Q: The target is the Gram-negative bacterial TonB protein from Pseudomonas: MLAHLQKYKKYPPGAQRSGKEGMNRLRFVVDGEGNVLSYELEGRSGNADLDRATLEMIRKAQPLPKPPADLLKNGSVELVAPFVYNIDKRRR

The starting antibody Fv, with heavy (HC) and light (LC) chains each numbered sequentially, is: VH: QVQLQESGPGLVAPSQSLSITCTVSGFSLTSYSVNWVRQPPGKGLEWLGMIYSSGSTNYNSALKSRLSISKDNSKSQVFLKMNSLHTDDTARYYCARETQSIMDYWGQGTTVTVSS VL: DIVLTQSPASLSASVGETVTITCRASGNVEYSLAWYQQKQGKSPQLLVYYVKRLADGVPSRFSGSGSGTQYSLKINSLQPDDFGSYYCQHSNGPRTFGGGTKLEIK

Here is the predicted structure of the unmutated complex.
């Protein structure tokens, strides 16, 4: 699940050039087919571009990997995950 | 048996603060989120805000400057505070349990009248 | 912020009729659309969630549908107990409610 989402995570170029860093927390609900039934930021990063990037990531990453059937509750599962935006200071 | 019960002051003067307590039973506040929703007389539902199972909060942006939601997990209580009351804040106030972004159980609501 | 516009605001119908209530969103709400029923003097109750899933105990004469920005609640063969108000709700972020539809007996 998280490895799949990382493929769609993009550091916004403007935020990256401006040195904006942060972490947000995404709450989302996934059905047995990998469809995202709902999503929202439970915790915002303090930067609107980073927050928009995480919301764009979850929209583009669909369908997600199918959750194991034993994790489903009434046909879906709710997940909360952090997404960290850091600038590697060893790279320019 | 999942239950939510709101308890509030009934009558409050304008410019004062409102405090309402939602007492829950049949579930843990560490596992479920709780929403606050109000309904002015003869009008529709307005979402006020929520507290997640984690303790994080989310508020209606139009009301955020006047609202505070908190909870006590061990007492099974969720608290709504609203400052700087206006007569337009007269409404029935509900708390509702949430799982997976769905409000599946609602309290009966408590009426708050804001009047001088 | 997504705005939900319900239509009609009120509706009169007879027992046995089929009615449709619509909810139009100002932007794409995808799957996160629910419907609540509120009978006079009572608390709202969950009716439909994730567009078309019926809540436990809801009769199959209720159905939800839609995609994108347009959603509908259909009630086949109205019963006396179905009269009241209906609200759509979106929950990707703020839990925004529509303005409601009052369904009255003709």
């Amino acid at each position: 699940m998280l490895a799949h989402l990382q493929k769609y995570k993009k550091y916004p170029p403007g935020a990256q050039r401006s040195g904006k860093e942060g972490m947000n927390r995404l709450r989302f609900v996934v059905d047995g087919e990998g469809n995202v039934l709902s999503y929202e930021l439970e915790g915002r990063s303090g930067n609107a571009d980073l927050d928009r990037a995480t919301l764009e990531m979850i929209r583009k990453a669909q369908p997600l990997p199918k959750p194991p059937a034993d994790l489903l509750k009434n046909g879906s599962v709710e997940l909360v995950a952090p997404f960290v935006y850091n600038i590697d200071k060893r790279r320019r | 048996q999942v239950q939510l019960q709101e308890s509030g002051p009934g009558l409050v003067a304008p410019s004062q603060s409102l405090s309402i307590t939602c007492t829950v039973s049949g579930f843990s506040l560490t596992s479920y989120s709780v929403n606050w929703v109000r309904q002015p007389p003869g009008k529709g539902l307005e979402w006020l805000g929520m507290i997640y199972s984690s303790g994080s909060t989310n508020y209606n942006s139009a009301l955020k400057s006047r609202l505070s939601i908190s909870k006590d997990n061990s007492k099974s209580q969720v608290f709504l505070k609203m400052n700087s009351l206006h007569t337009d804040d007269t409404a029935r106030y509900y708390c509702a349990r949430e799982t997976q972004s769905i409000m599946d159980y609602w309290g009966q609501g408590t009426t708050v009248t804001v009047s001088s | 912020d997504i705005v939900l516009t319900q239509s009609p605001a009120s509706l009169s119908a007879s027992v046995g009729e089929t009615v449709t209530i619509t909810c139009r969103a100002s932007g794409n709400v995808e799957y996160s659309l629910a419907w609540y029923q509120q009978k006079q003097g009572k608390s709202p109750q969950l009716l439909v969630y994730y567009v078309k899933r019926l809540a436990d105990g809801v009769p199959s004469r209720f159905s939800g549908s839609g995609s994108g920005t347009q959603y509908s609640l259909k009630i086949n063969s109205l019963q006396p107990d179905d009269f009241g108000s209906y609200y759509c709700q979106h929950s990707n972020g703020p839990r925004t409610f529509g303005g409601g539809t009052k369904l009255e007996i003709k």

A: All structures and outcomes discussed here are computed predictions, not laboratory measurements.

Q: What happens on changing HC tyrosine 52 to methionine and HC serine 56 to lysine, both in CDR-H2?

A: The variant is predicted to bind far worse, and has no reliable pose. In the parent, HC Tyr52 lies against target Arg27, Glu40 and Glu42 and hydrogen-bonds to Glu40, while HC Ser56 only grazes Glu42. Losing the ring and its hydroxyl plausibly hurts, though the lysine may contribute.

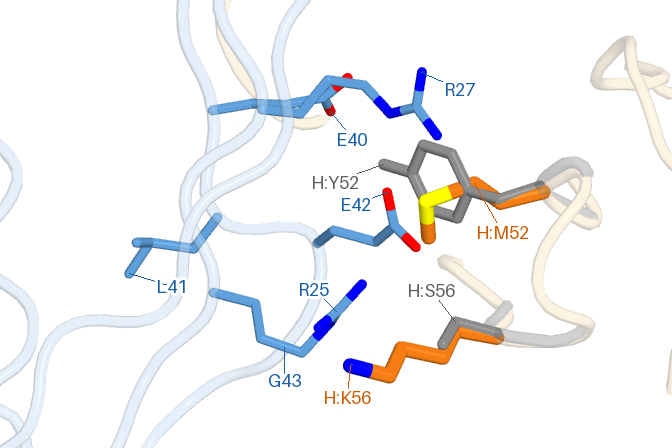
HC tyrosine 52 to methionine and serine 56 to lysine are overlaid on the parent's pose near target Arg27, Glu40 and Glu42, with old side chains gray, new ones orange and target residues blue. Only one of the repeated predictions is pictured each time, with dashes for its possible hydrogen bonds; only those that persist from model to model count as bonds in the text.

Q: What about LC tyrosine 50 to asparagine in CDR-L2, with LC glycine 93 to lysine in CDR-L3?

A: That is a large predicted loss, leaving no dependable placement. Asparagine probably cannot cover target Leu37 as the ring of LC Tyr50 does. LC Gly93 skims target Tyr39 and Glu40, where a long side chain might not fit.

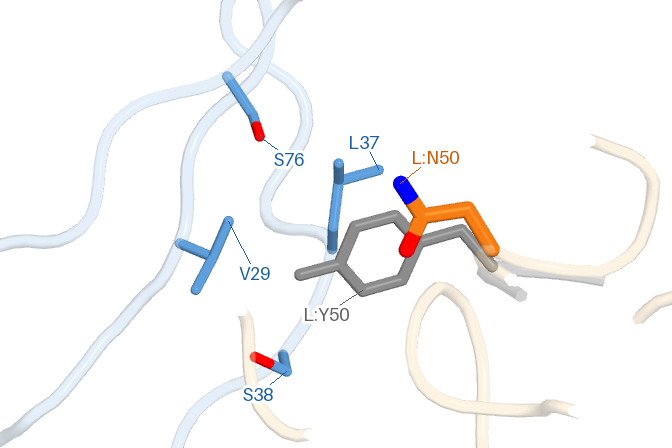
LC tyrosine 50 to asparagine is overlaid on the parent's pose beside target Leu37.

Q: And HC serine 54 to glycine in CDR-H2, with HC glutamine 100 to asparagine in CDR-H3?

A: It scores far below the parent. Glycine loses the hydrogen bond from HC Ser54 to target Glu42, although HC Ser56 picks one up. HC Asn100 keeps glutamine's contacts with target Val29 and Ser76 and adds a bond to the Lys73 backbone. HC Glu98 now sits near target Glu78 instead of Glu40. These exchanges do not readily explain so large a drop.

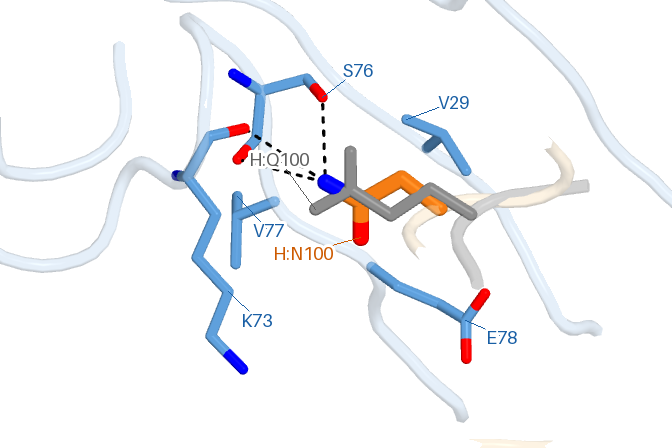
HC glutamine 100 to asparagine is shown with target Val29, Lys73 and Ser76.

Q: How does HC serine 33 to glutamate in CDR-H1 fare alongside HC serine 101 to glutamine in CDR-H3?

A: The modelled interface deteriorates sharply, and the antibody docks differently. Originally, HC Ser33 brushes target Arg27 and HC Ser101 hydrogen-bonds to target Ser38. Now HC Glu33 forms a salt bridge with target Arg44, and HC Gln101 bonds to the backbone of target Met23 and Arg44. The larger side chains may not fit the original site.

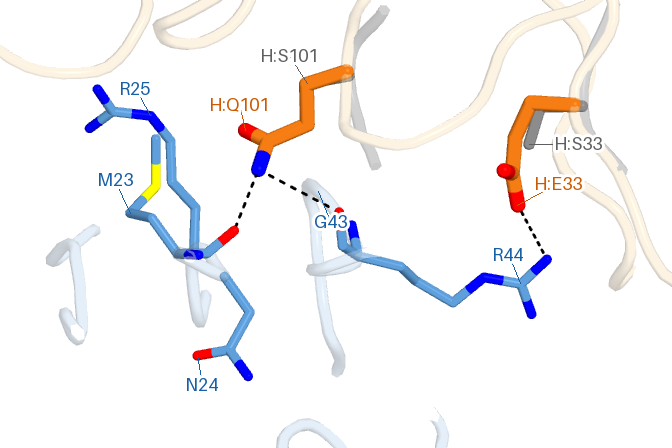
HC serine 101 to glutamine and serine 33 to glutamate appear near target Met23 and Arg44, with the parent laid onto the variant's pose.

Q: What comes of LC arginine 53 to glutamate in CDR-L2 and LC arginine 95 to lysine in CDR-L3?

A: The variant is expected to be a much weaker binder, and its position is uncertain. In the parent, LC Arg53 bonds to the backbone of target Asn74, and LC Arg95 forms a salt bridge with target Glu40. Glutamate cannot donate that hydrogen bond, while lysine keeps the charge but lacks arginine's reach and forked tip. Either could matter.

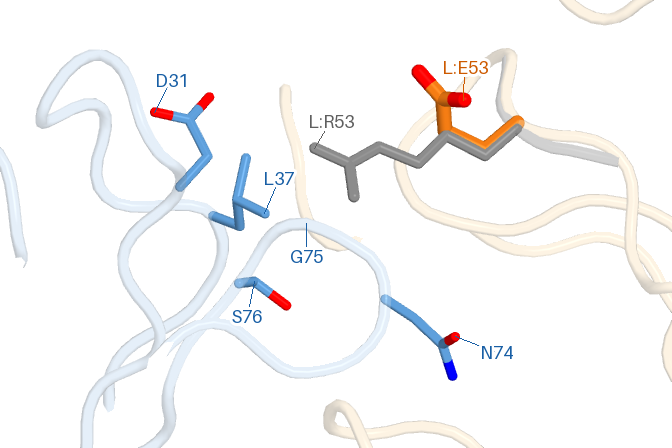
LC arginine 53 to glutamate is overlaid on the parent's pose near target Asp31 and Asn74.

Q: What about HC threonine 99 to arginine and HC glutamine 100 to lysine, both in CDR-H3?

A: This variant is predicted to bind better and becomes the parent. HC Lys100 retains glutamine's packing against target Val29 and its bonds to Ser76, then adds packing against Glu78 and a bond to the Lys73 backbone. A long chain ending in a positive amine plausibly suits backbone carbonyls with an acid nearby. HC position 99 makes no stable target contact before or after, but an indirect contribution remains possible.

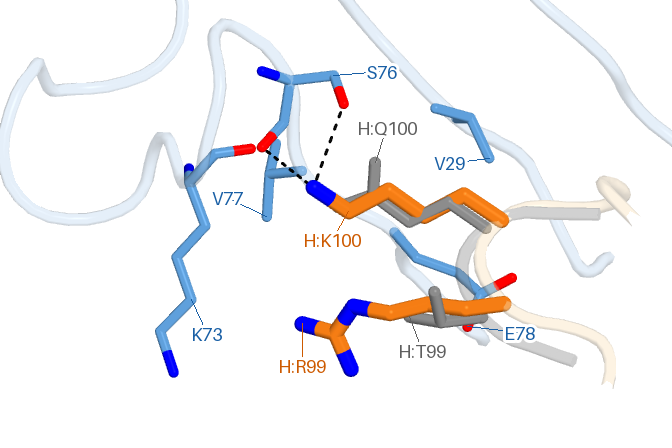
HC glutamine 100 to lysine and threonine 99 to arginine are shown with target Val29, Lys73, Ser76 and Glu78.

Q: Suppose CDR-H2 takes HC tyrosine 52 to alanine and HC serine 54 to tyrosine?

A: The predicted loss is large, and no convincing pose emerges. Alanine removes the ring that rests on target Arg27, Glu40 and Glu42, while tyrosine replaces the small serine bonded to Glu42. An aromatic ring two positions along apparently cannot substitute.

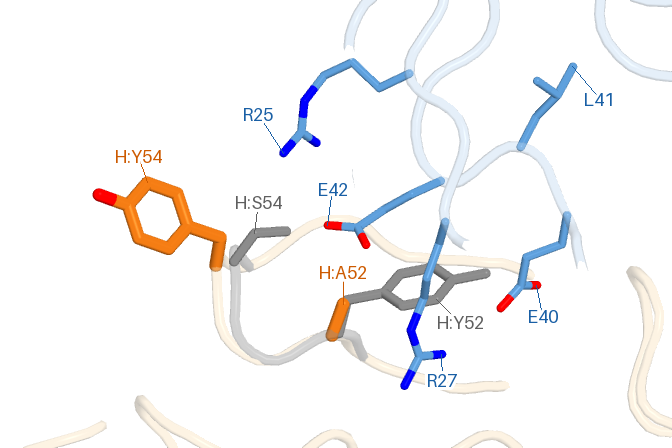
HC tyrosine 52 to alanine and serine 54 to tyrosine are overlaid on the parent's pose near target Arg27, Glu40 and Glu42.

Q: And HC serine 54 to glutamine with HC serine 101 to glutamate?

A: It scores far below the parent and cannot be placed reliably. The serines hydrogen-bond to target Glu42 and Ser38, respectively. Both replacements may be too long, and the glutamate would also bring negative charge toward target Glu40.

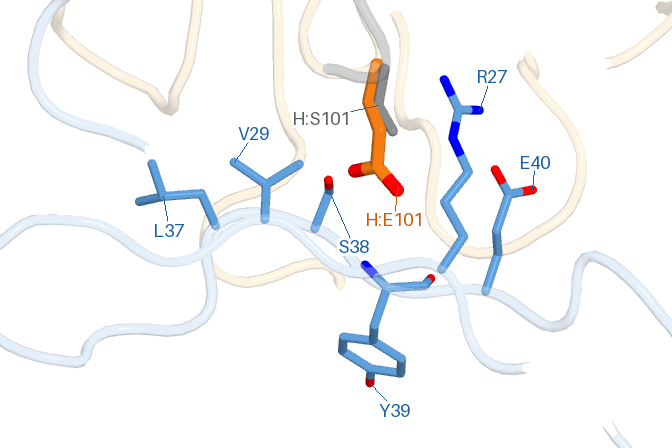
HC serine 101 to glutamate is overlaid on the parent's pose near target Ser38 and Glu40.

Q: What follows from HC serine 33 to asparagine, with HC glutamate 98 to aspartate in CDR-H3?

A: The modelled interface improves, and both edits join the parent. HC Glu98 has a salt bridge with target Arg27 but lies close to the like-charged Glu40; the shorter aspartate does neither. HC position 33 only brushes target Arg27 either way.

Nearby, HC Ser101 gains a bond to target Glu40, and HC Lys100 adds packing against target Val77 and a bond from its own backbone to Glu78, though LC Asn92 loses its hold on target Tyr39. Easing the repulsion may let CDR-H3 settle, but neither edit appears alone.

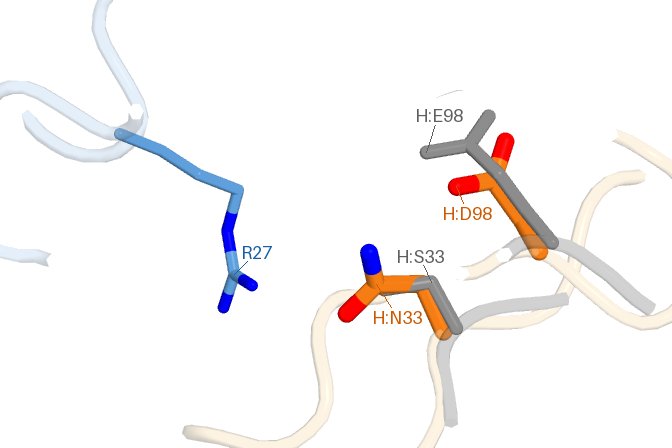
HC glutamate 98 to aspartate and serine 33 to asparagine are shown with target Arg27.

Q: How about HC lysine 100 to glutamine, with LC glutamate 30 to glycine in CDR-L1?

A: That variant is predicted to bind much worse. HC Gln100 still touches target Val29, Ser76 and Glu78, but lacks lysine's backbone bonds and Val77 packing. Glycine also removes the bond from LC Glu30 to target Tyr39. LC Asn92 regains its contacts with that tyrosine, evidently without compensating.

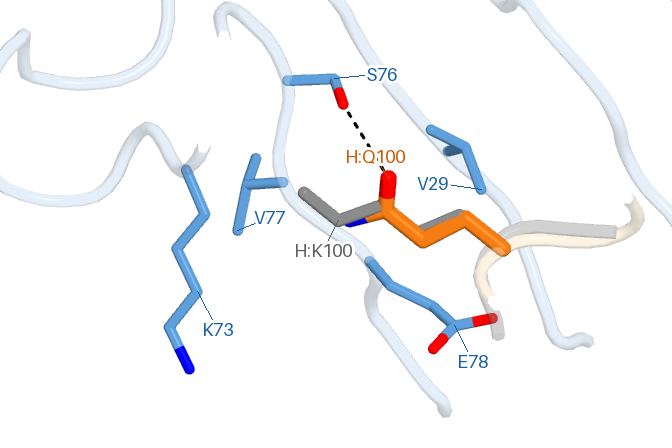
HC lysine 100 to glutamine is shown with target Val29, Lys73, Ser76, Val77 and Glu78.

Q: What do HC serine 101 to asparagine and LC tyrosine 50 to leucine do?

A: They bring a large predicted loss. Local contacts hardly explain it, since HC Asn101 still bonds to target Ser38 and Glu40, and LC Leu50 still meets target Leu37. Elsewhere, HC Lys100 loses its packing against target Val77 and its backbone bond to Glu78, and LC Glu30 releases target Tyr39, suggesting a subtly altered fit.

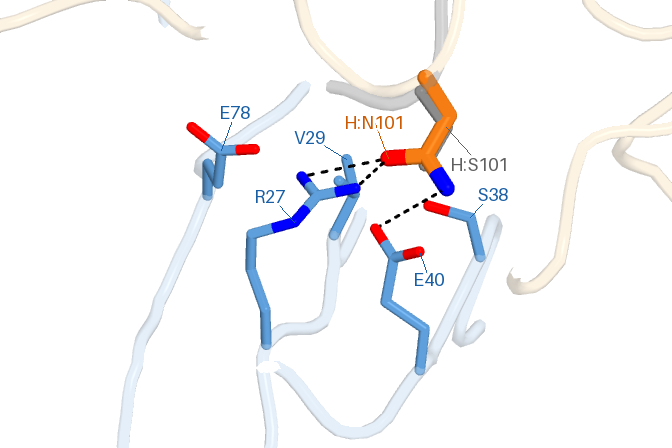
HC serine 101 to asparagine is shown with target Ser38 and Glu40.

Q: And HC asparagine 33 to serine with HC lysine 100 to alanine?

A: The modelled interface deteriorates greatly, and the pose shifts. Lysine's network around target Lys73 and Ser76 disappears, with HC Ala100 lying instead against target Val36 and Tyr39 and pairing backbones with Leu37. HC position 33 grazes target Ser38 rather than Arg27. The long lysine may help hold the loop in register.

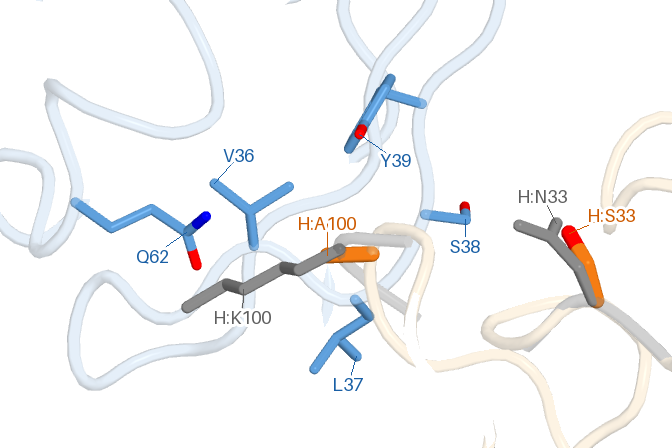
HC lysine 100 to alanine and asparagine 33 to serine appear near target Val36, Leu37 and Tyr39, with the parent laid onto the variant's pose.

Q: What about LC arginine 53 to serine, with LC asparagine 92 to leucine in CDR-L3?

A: The variant is expected to be a weaker binder. In this parent, LC Arg53 forms a salt bridge with target Asp31, which serine gives up. LC Leu92 rests against target Tyr39, which asparagine only skims. That packing and new hydrogen bonds elsewhere seem not to repay the lost charge pair.

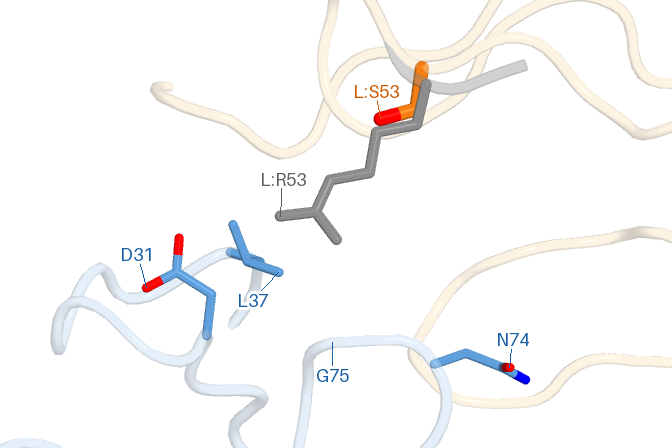
LC arginine 53 to serine is shown with target Asp31 and Asn74.

Q: How does HC serine 54 to glutamine fare with HC lysine 100 to glycine?

A: It scores far below the parent, with no trustworthy pose. Glycine strips away the side chain that reaches target Val29, Lys73 and Ser76, and may loosen the loop. Glutamine may also be too long to reproduce serine's bond to target Glu42.

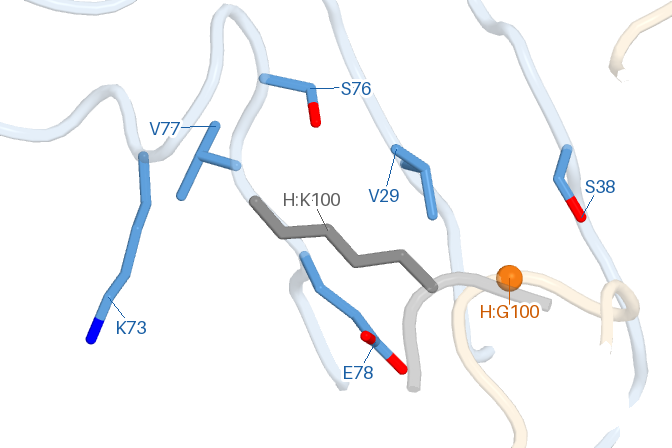
HC lysine 100 to glycine is shown with target Val29, Lys73 and Ser76.

Q: And HC arginine 99 to asparagine with HC lysine 100 to glutamate?

A: The result is a large predicted loss. HC Glu100 keeps the packing against target Val29 and Glu78 and a bond to Ser76, but loses the backbone bonds. A carboxylate cannot donate to carbonyls and probably repels target Glu78. HC Asn99 also loses arginine's faint contact with that residue.

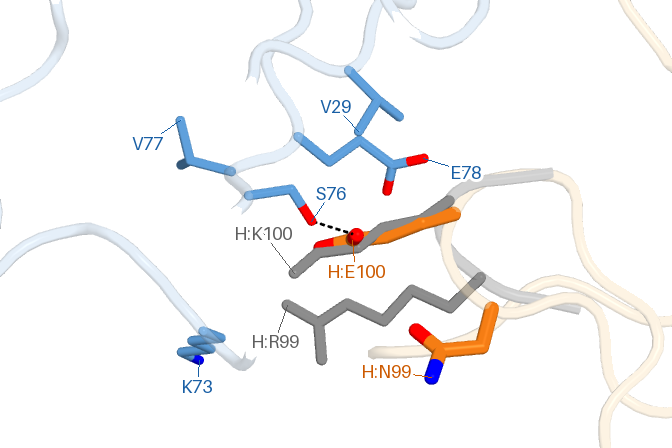
HC lysine 100 to glutamate and arginine 99 to asparagine are shown with target Val29, Ser76 and Glu78.

Q: What happens with HC serine 56 to aspartate, plus LC serine 91 to threonine in CDR-L3?

A: The variant is predicted to bind worse. Where serine only grazes target Glu42, HC Asp56 presses against that like charge, which may outweigh its new salt bridge with target Arg25. LC position 91 trades a glancing contact with target Tyr39 for one with Glu40, and LC Ser32 stops packing against target Ser38.

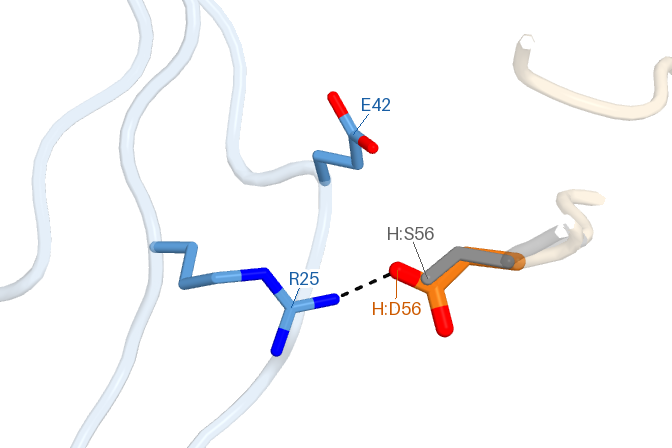
HC serine 56 to aspartate is shown with target Arg25 and Glu42.

Q: What about LC glutamate 30 to methionine and LC tyrosine 50 to isoleucine?

A: The modelled interface deteriorates sharply. Methionine drops glutamate's hydrogen bond to target Tyr39. LC Ile50 still meets target Leu37, but HC Lys100 and LC Ser32 lose their packing against target Val77 and Ser38, respectively. A branched aliphatic group may support the surrounding fit less well than a flat ring.

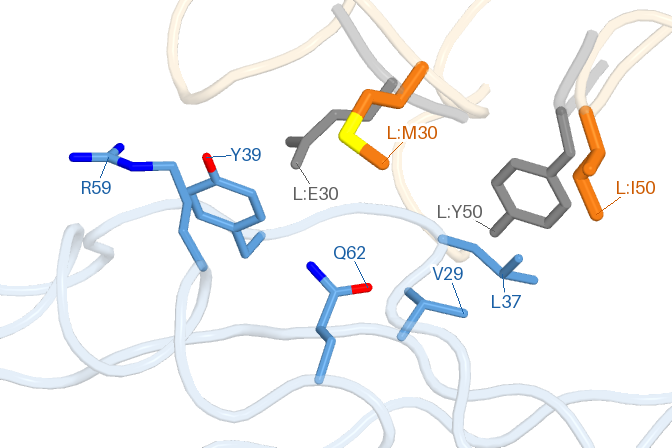
LC tyrosine 50 to isoleucine and glutamate 30 to methionine are shown with target Leu37 and Tyr39.

Q: Where does that leave the design?

A: The best design scores far above the start and has a confidently modelled interface. It carries HC serine 33 to asparagine, glutamate 98 to aspartate, threonine 99 to arginine and glutamine 100 to lysine: VH: QVQLQESGPGLVAPSQSLSITCTVSGFSLTSYNVNWVRQPPGKGLEWLGMIYSSGSTNYNSALKSRLSISKDNSKSQVFLKMNSLHTDDTARYYCARDRKSIMDYWGQGTTVTVSS VL: DIVLTQSPASLSASVGETVTITCRASGNVEYSLAWYQQKQGKSPQLLVYYVKRLADGVPSRFSGSGSGTQYSLKINSLQPDDFGSYYCQHSNGPRTFGGGTKLEIK

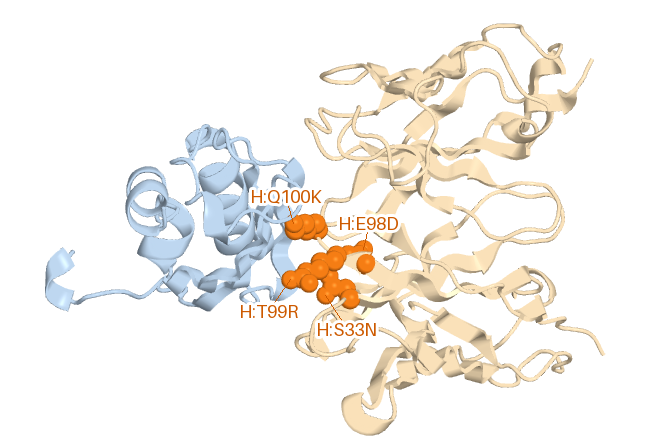
The final complex is shown with the target pale blue, the binder pale orange and side chains that differ from the start as orange spheres.

Q: What does this target want from a binder?

A: The predictions favor a long, positive hydrogen-bond donor at HC position 100, where lysine packs against target Val29, Val77 and Glu78 and reaches the backbone of Lys73 and Ser76. They favor it in the company of HC Arg99, Asn33 and the short Asp98, whose separate contributions are unresolved.

They also favor keeping aromatic rings at HC Tyr52, over target Arg27, Glu40 and Glu42, and at LC Tyr50, on target Leu37. Small hydroxyls suit HC Ser54, facing target Glu42, and HC Ser101, facing target Ser38 and Glu40. LC Arg53 and Arg95 supply charge partners for target Asp31 and Glu40, and LC Glu30 bonds to target Tyr39. The unedited LC Tyr31 and Ser32 also hold target Leu37.

Because the edits come in pairs, the cautions are inferences: avoid enlarging those HC serines, replacing the tyrosine rings, shortening HC Lys100 or reversing its charge, and crowding acids against the target's glutamates.